Point mutations in a minibinder against an Archangium polyketide cyclase

Target, the polyketide cyclase: MVELEQSVLIRRPLAEVFALASDPKNDPDWSAVVEQVEATGPLGVGVHLIQRVHLLGRRAHVPVEVLEYEPPVRVVLRASIPHIQVMGWRLFEPAPDGTRVIFRTQARLSGLFTLTTPLFVRTARKHLEEDLGQLRRLLESASLPQPLQAT

Starting binder, 69 residues: ISLRDFAQIFANMVRIAQMIKDGASDEAIREAAEAMAEEMRGIGITVEPDRIIRMARELSQELEPSPNN

A model of the two together, with the target as the first chain:
């Protein structure tokens, strides 16, 4: 069992952060690994997605199921491919200066892939840190100034 | 077992899965699996080529074909 958790403070309102970061359909905008996503419907429990990922020069389709959906605070996802099962929590908390985003990952490797667990942990931690950094930059830069209105 | 050894095991499994997805001959797939099994013996791990092939075949179901096969 591999367990990883990373958090980042994003200086934007909770609803704005949740709308973008909770939805795996948006992952191509900030993740270096996810290229494209197709979903069976709007985000909610029982929604299935297929993420097209690019890693090590190869492309794969990763089935993802939404297990929990509690706006604006939590989404729980399960991704499964042969010998690699991943549970992912995306948690969102108010903070004085914005929103704390917490991504928690549990992965179970089986078969010969169990032998690669140390590499998997190191690589996954690095990618998660990088992806959360890009997510923060996207949300903090993409949030344009509010229109000014004279009263 | 070093981090480089773990990386090589992962890369070889994925490479064989890609060969299967791309329609490589049974002979090419077995030769690759035998080479991987021999390499793993060199780091103290005994595994049958048939087990490597079964796992690679399962994984291949999720891969896309290589561009311009």
């Amino acid at each position: 069992m591999v367990e990883l958790e990373q958090s980042v403070l994003i200086r934007r309102p909770l609803a704005e952060v949740f709308a973008l970061a909770s939805d795996p359909k948006n992952d191509p905008d900030w993740s270096a690994v996810v290229e494209q996503v197709e979903a069976t419907g709007p985000l909610g429990v029982g929604v299935h997605l297929i993420q097209r990922v690019h890693l090590l020069g190869r492309r794969a389709h990763v089935p993802v199921e939404v297990l929990e959906y509690e706006p604006p605070v939590r989404v729980v996802l399960r991704a499964s491919i042969p010998h690699i099962q991943v549970m992912g929590w995306r948690l969102f908390e108010p903070a004085p200066d914005g929103t704390r985003v917490i991504f928690r990952t549990q992965a179970r490797l089986s078969g010969l892939f169990t032998l690669t667990t140390p590499l998997f942990v190191r690589t996954a931690r690095k990618h998660l840190e990088e992806d959360l950094g890009q997510l923060r930059r996207l949300l903090e830069s993409a949030s344009l100034p509010q229109p000014l209105q004279a009263t | 077992i070093s981090l480089r050894d773990f990386a090589q095991i992962f890369a070889n499994m994925v490479r064989i899965a890609q060969m299967i997805k791309d329609g490589a001959s049974d002979e090419a797939i077995r030769e690759a699996a035998e080479a991987m099994a021999e390499e793993m013996r060199g780091i103290g791990i005994t595994v049958e080529p048939d087990r490597i092939i079964r796992m690679a075949r399962e994984l291949s179901q999720e891969l896309e074909p290589s561009p311009n096969n």

On the target, the site included a largely hydrophobic helical stretch (Leu112, Phe113, Leu115, Thr116, Pro118, Leu119), a patch around Ile81, Pro82 and His83, and a strand region where Leu55 and Leu56 lay among Arg52, Arg58, Arg59 and His61. The binder met it mainly with helices 1 and 3 and the loop after helix 3.

All structures and changes in binding described here were computed, not measured. Each mutant was built on the baseline, meaning the best design up to that point, and compared with it.

1. For the p.Met55Asn mutant, predicted affinity improved. In binder helix 3, Met55 had rested against the target's His83, Gly111, Leu112 and Phe113. Asparagine kept only Leu112 but hydrogen-bonded to its backbone, which may have been worth more than the broader nonpolar contact. This became the baseline.

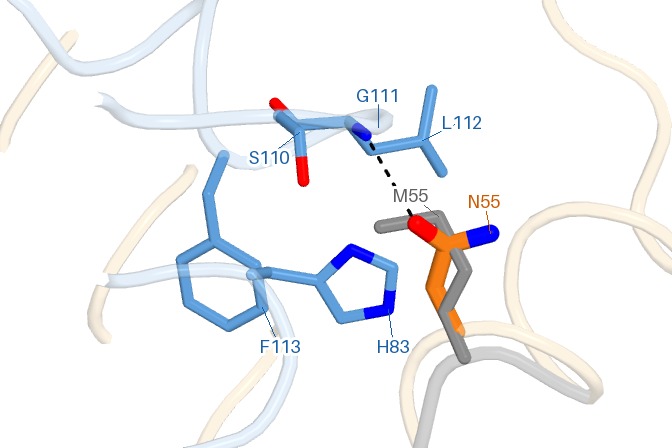
The p.Met55Asn site, with the old side chain in gray, the new one in orange, and target His83 and Ser110 through Phe113 in blue. These views use one predicted model apiece and draw its polar contacts as dashes; the text goes by what most predictions agree on, which may be fewer bonds.

2. Adding p.Glu64Leu to the baseline loosened its modelled grip. Glu64, in the binder loop after helix 3, had formed a salt bridge with target Arg52 and a hydrogen bond with target His61. Leucine touched the same neighbours and kept the backbone hydrogen bond to target Arg59, so the lost polar side-chain interactions were the likely cost. Glu64 stayed.

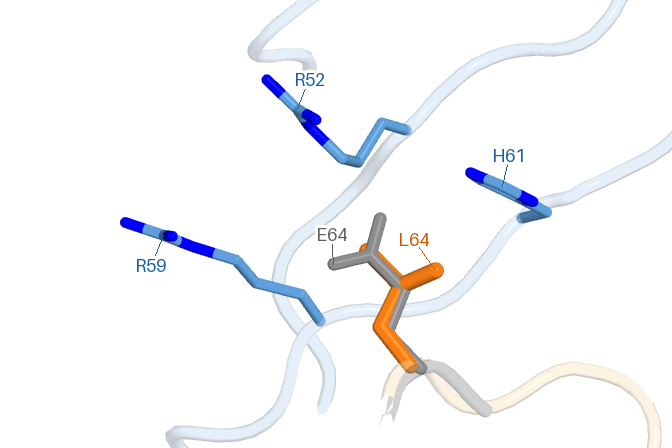
The p.Glu64Leu mutation beside target Arg52, Arg59 and His61.

3. The p.Glu58Arg form was predicted to perform worse than the baseline. In binder helix 3, arginine still lay against target His83 but lost the glutamate's hydrogen bond to it. Binder Asn55 picked up a backbone hydrogen bond with that histidine, apparently without making up the difference, and the mutation was dropped.

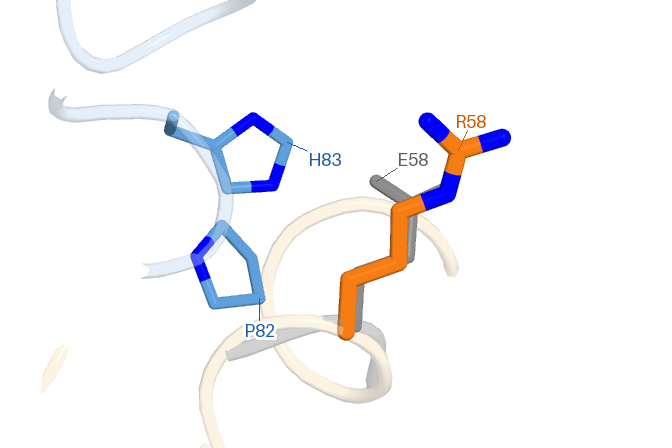
The p.Glu58Arg mutation with target Pro82 and His83.

4. When p.Gln18Asn was introduced, computed binding weakened. Gln18 in binder helix 1 had leaned on target Arg58. Asparagine added a hydrogen bond to that arginine and binder Asp22 gained a salt bridge with it, while binder Val14 traded it for target Leu56. These contacts did not explain the decline, and Gln18 was retained.

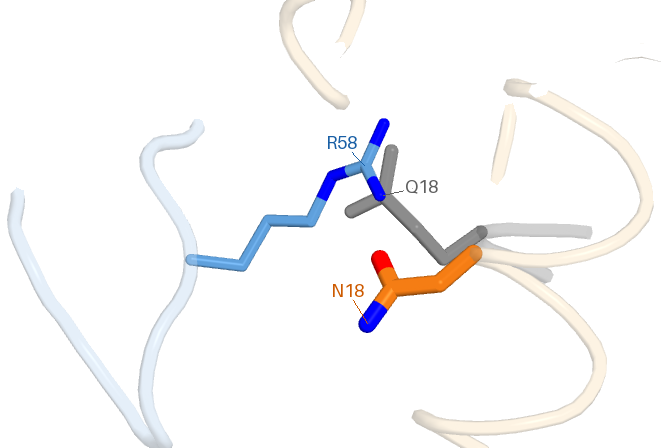
The p.Gln18Asn mutation next to target Arg58.

5. With p.Asn55Val, predicted affinity declined. Valine touched the target's His83, Leu112 and Phe113, but its side chain could not hydrogen-bond to the Leu112 backbone. As with methionine, wider nonpolar contact seemed a poor substitute for that bond, and Asn55 stayed in the binder.

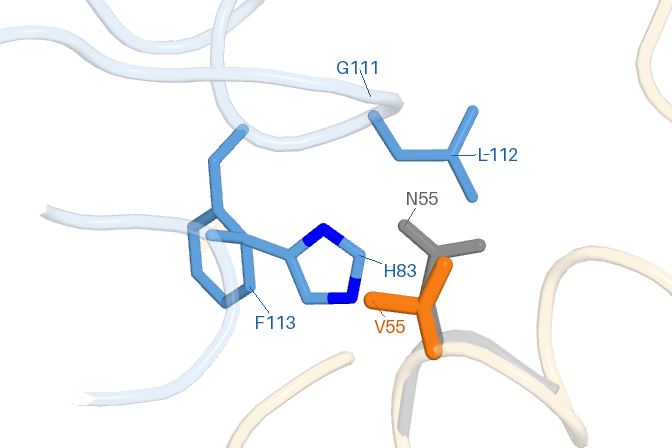
The p.Asn55Val mutation among target His83, Gly111, Leu112 and Phe113.

6. Putting p.Glu62Val on the baseline tightened its modelled grip. Near the end of binder helix 3, valine kept the backbone hydrogen bond to target His61 and the contact with target Ile81, but lost target Pro82. No contact was gained, so the benefit may have come from no longer holding a charge against a nonpolar patch. The mutation was carried forward.

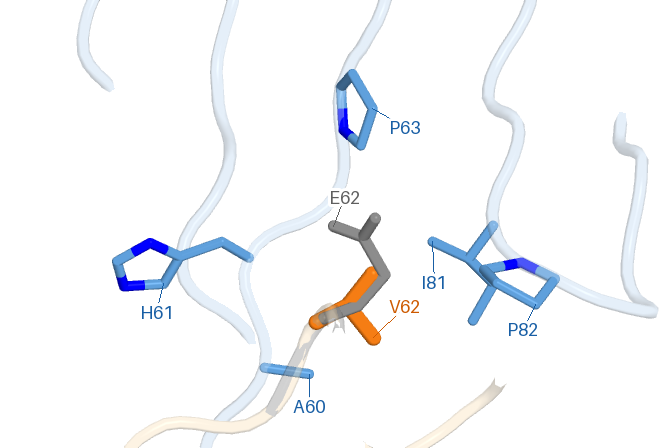
The p.Glu62Val mutation with target Ala60, His61, Pro63, Ile81 and Pro82.

7. The p.Asn55Trp form fared worse than the baseline in the prediction. The indole spread over the target's His83, Ser110, Gly111 and Leu112, but the hydrogen bond to the Leu112 backbone disappeared, as did binder Arg51's contact with that leucine. Bulk apparently could not replace the bond either, and the baseline stood.

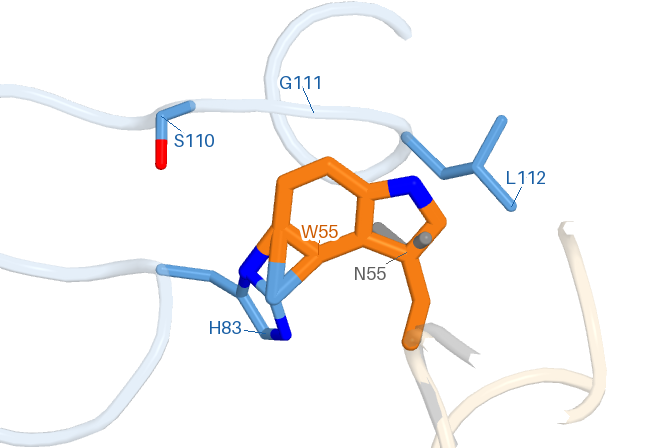
The p.Asn55Trp mutation alongside target His83, Ser110, Gly111 and Leu112.

8. Once p.Leu59Phe was introduced, computed binding improved. Leu59 in binder helix 3 had reached only target Phe113, whereas phenylalanine also reached target Leu55 and Ile81. Binder Val14 gained a contact with target Leu56 too. The larger ring probably filled the space between these hydrophobic groups better, and it joined the baseline.

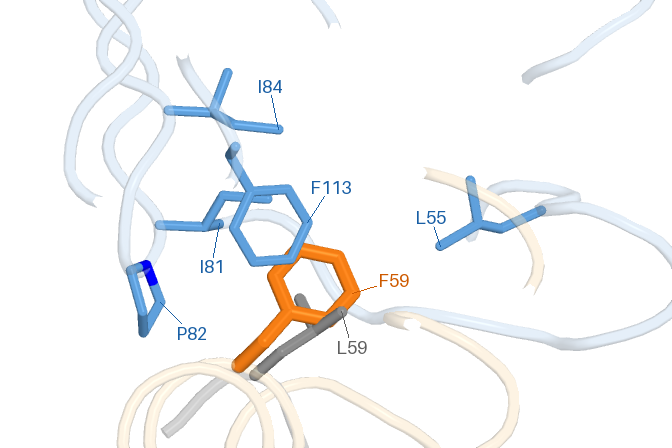
The p.Leu59Phe mutation among target Leu55, Ile81, Pro82, Ile84 and Phe113.

9. For p.Val14Gly, predicted affinity fell. Val14 in binder helix 1 had nestled against the target's Leu55, Leu56 and Arg58, while glycine only grazed the arginine. Binder Phe10 and Phe59 also lost target Leu55, suggesting that valine supported a shared hydrophobic cluster. Glycine also tends to destabilize helices. Val14 was kept.

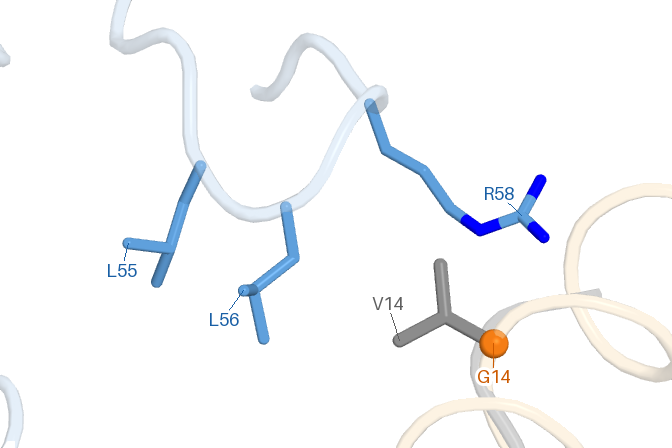
The p.Val14Gly mutation with target Leu55, Leu56 and Arg58.

10. Grafting p.Glu64Gly onto the baseline weakened its predicted hold. The backbone hydrogen bond to target Arg59 survived, but the side-chain interactions with target Arg52 and His61 were gone. As with leucine, backbone pairing seemed unable to compensate, and the mutant was set aside.

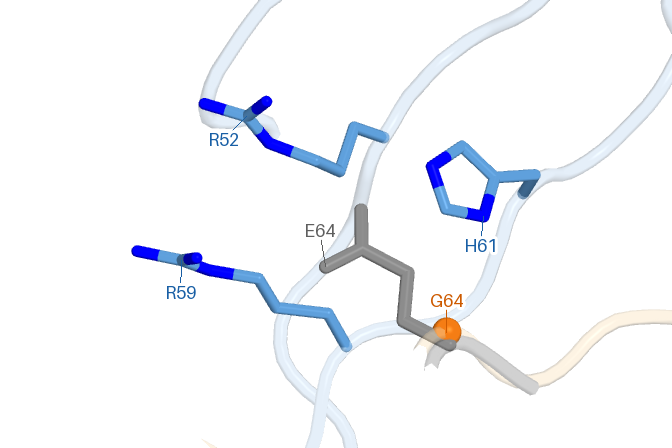
The p.Glu64Gly mutation near target Arg52, Arg59 and His61.

11. The p.Phe6Trp form was computed to bind less well than the baseline. Phe6 in binder helix 1 had covered target Leu115 and Pro118, and tryptophan kept only the proline. The bigger ring may have fitted poorly against the target helix, and it was not adopted.

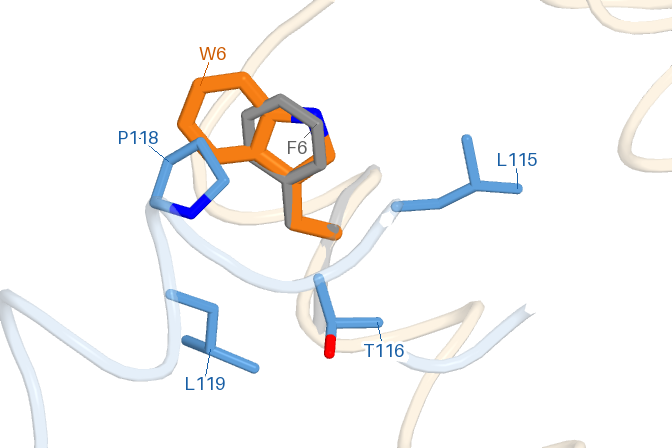
The p.Phe6Trp mutation beside target Leu115, Thr116, Pro118 and Leu119.

12. When p.Asn55Gly went in, modelled binding weakened. Asparagine had contacted target His83 and Leu112 and bonded to the latter's backbone, whereas glycine merely brushed target His83 and Phe113. The missing hydrogen bond was again a plausible cause, perhaps along with a more flexible helix. The baseline was unchanged.

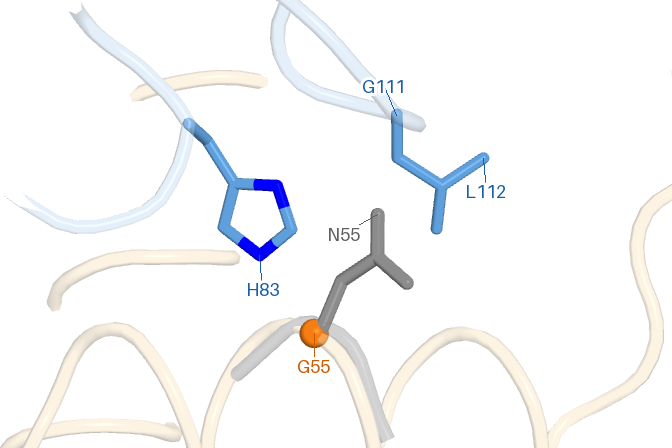
The p.Asn55Gly mutation with target His83, Gly111 and Leu112.

13. For p.Glu64Lys, predicted affinity dropped sharply. Lysine kept the backbone bond to target Arg59, but lost the hydrogen bond to target His61 and put a positive charge near target Arg52. Turning attraction into repulsion would explain why it cost more than leucine or glycine had. Binder Glu64 remained.

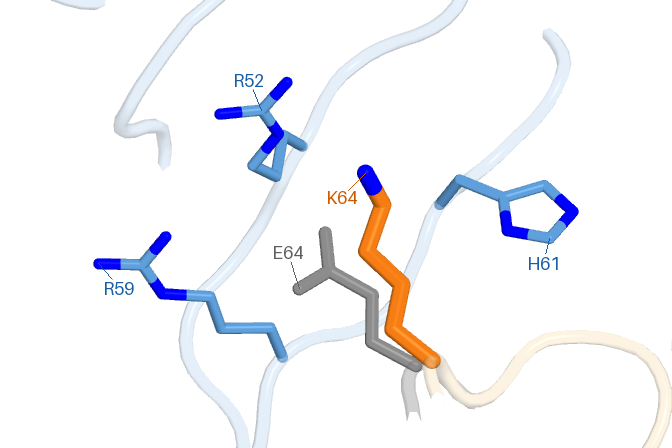
The p.Glu64Lys mutation next to target Arg52, Arg59 and His61.

14. Adding p.Leu63Ser greatly loosened the baseline's modelled grip. In the binder loop, Leu63 had only skimmed the target's Leu55, Arg59 and Ala60, and serine just skimmed Arg59. Those light contacts hardly explained so large a loss. However, binder Phe10 lost target Leu55, and binder Val14 lost target Leu55 and Leu56, so Leu63 may have braced the hydrophobic cluster. It was retained.

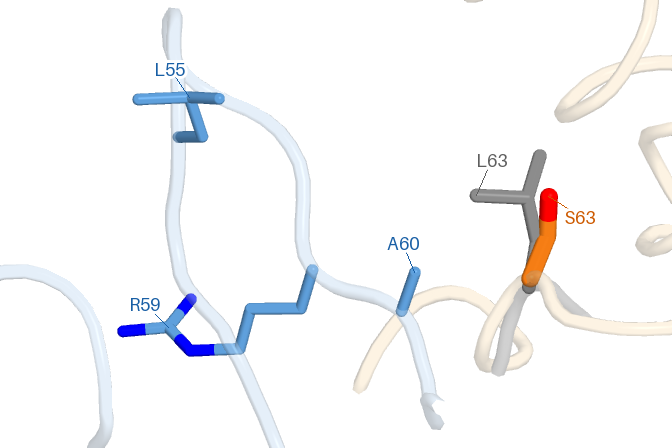
The p.Leu63Ser mutation with target Leu55, Arg59 and Ala60.

15. The p.Phe10Thr form was predicted to perform on a par with the baseline. Phe10 in binder helix 1 had touched the target's Leu55, Leu56, Phe113, Thr116 and Leu119, and threonine kept only Thr116 and Leu119. Binder Ile45 gained target Leu115, but other contacts were lost, leaving the tolerance unexplained. The baseline kept Phe10.

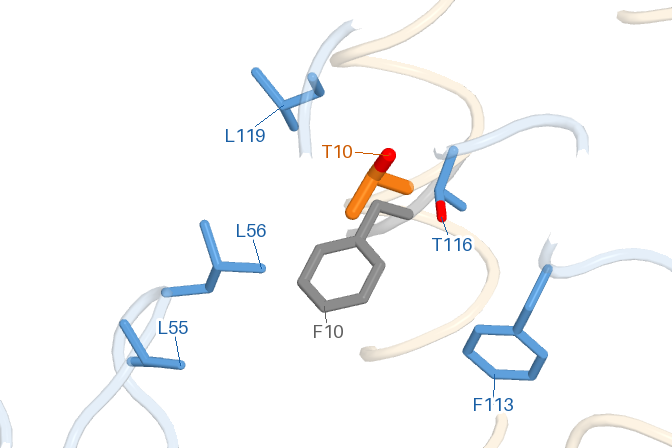
The p.Phe10Thr mutation among target Leu55, Leu56, Phe113, Thr116 and Leu119.

16. With p.Phe6Ser introduced, computed binding strengthened. Where phenylalanine had rested on target Leu115 and Pro118, serine hydrogen-bonded to the backbone of target Leu115, Thr116 and Leu119 and touched Thr116 and Pro118. Binder Ile1 gained target Pro118, and binder Ile9 and Ile45 gained target Leu115. A small polar residue probably let the surfaces settle closer, consistent with tryptophan's poorer showing. This became the baseline.

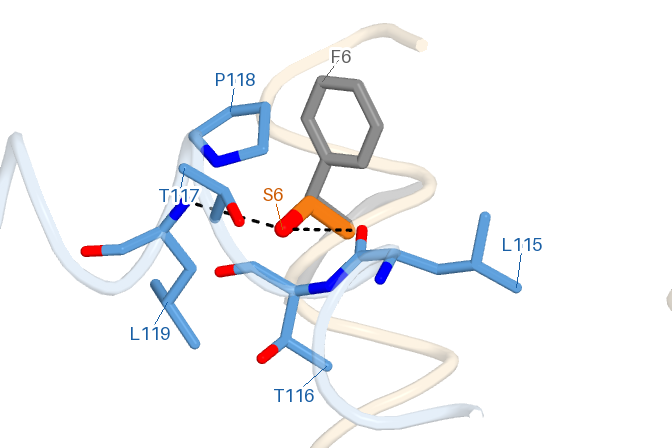
The p.Phe6Ser mutation beside target Leu115 through Leu119.

17. For the p.Phe59Leu reversion, predicted affinity declined. Leucine held on to target Phe113 but no longer reached target Leu55 or Ile81, and binder Val14 lost target Leu55 and Leu56. This mirrored mutant 8, suggesting that the ring's reach still mattered with Ser6 in the binder. Phe59 stayed.

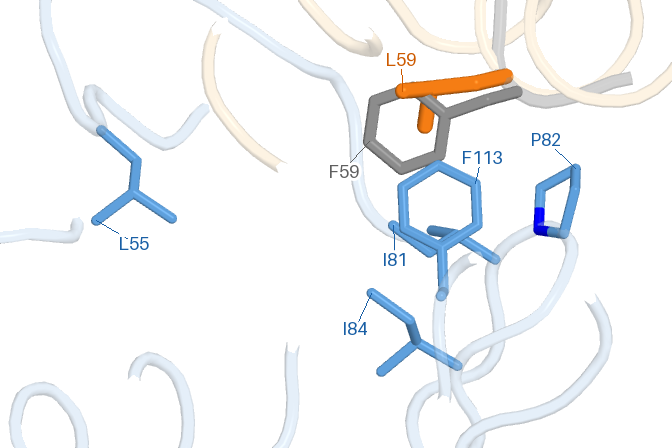
The p.Phe59Leu mutation with target Leu55, Ile81, Pro82, Ile84 and Phe113.

The best design overall was mutant 16, carrying p.Phe6Ser/p.Met55Asn/p.Leu59Phe/p.Glu62Val. It was predicted to bind far better than the starting binder, and its interface was modelled with confidence.

Final binder: ISLRDSAQIFANMVRIAQMIKDGASDEAIREAAEAMAEEMRGIGITVEPDRIIRNAREFSQVLEPSPNN

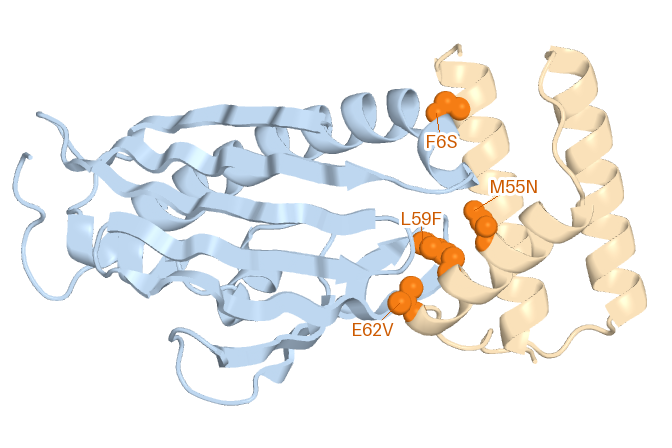
The whole final complex, with the target in pale blue, the binder in pale orange, and side chains that differ from the start as orange spheres.

Against this target, the predictions favored a hydrophobic centre flanked by well-placed polar groups. In the centre, that meant an aromatic ring at binder position 59 spanning target Leu55, Ile81 and Phe113, supported by nonpolar side chains at binder Val14, Val62 and Leu63. Along the target's helical stretch, they favored compact polar residues able to bond to its backbone, as binder Ser6 and Asn55 did. Elsewhere they preferred binder Glu64 facing target Arg52 and His61, binder Glu58 facing target His83, and glutamine over asparagine at binder position 18. Binder position 10 accepted threonine as readily as phenylalanine.

The binder changes to avoid, by the same predictions, were large rings at position 6, nonpolar or bulky residues at 55, arginine at 58, glycine at 14 or 55, and loss of the acid at 64. The heaviest predicted penalties came from a positive charge at binder position 64 and from serine in place of binder Leu63.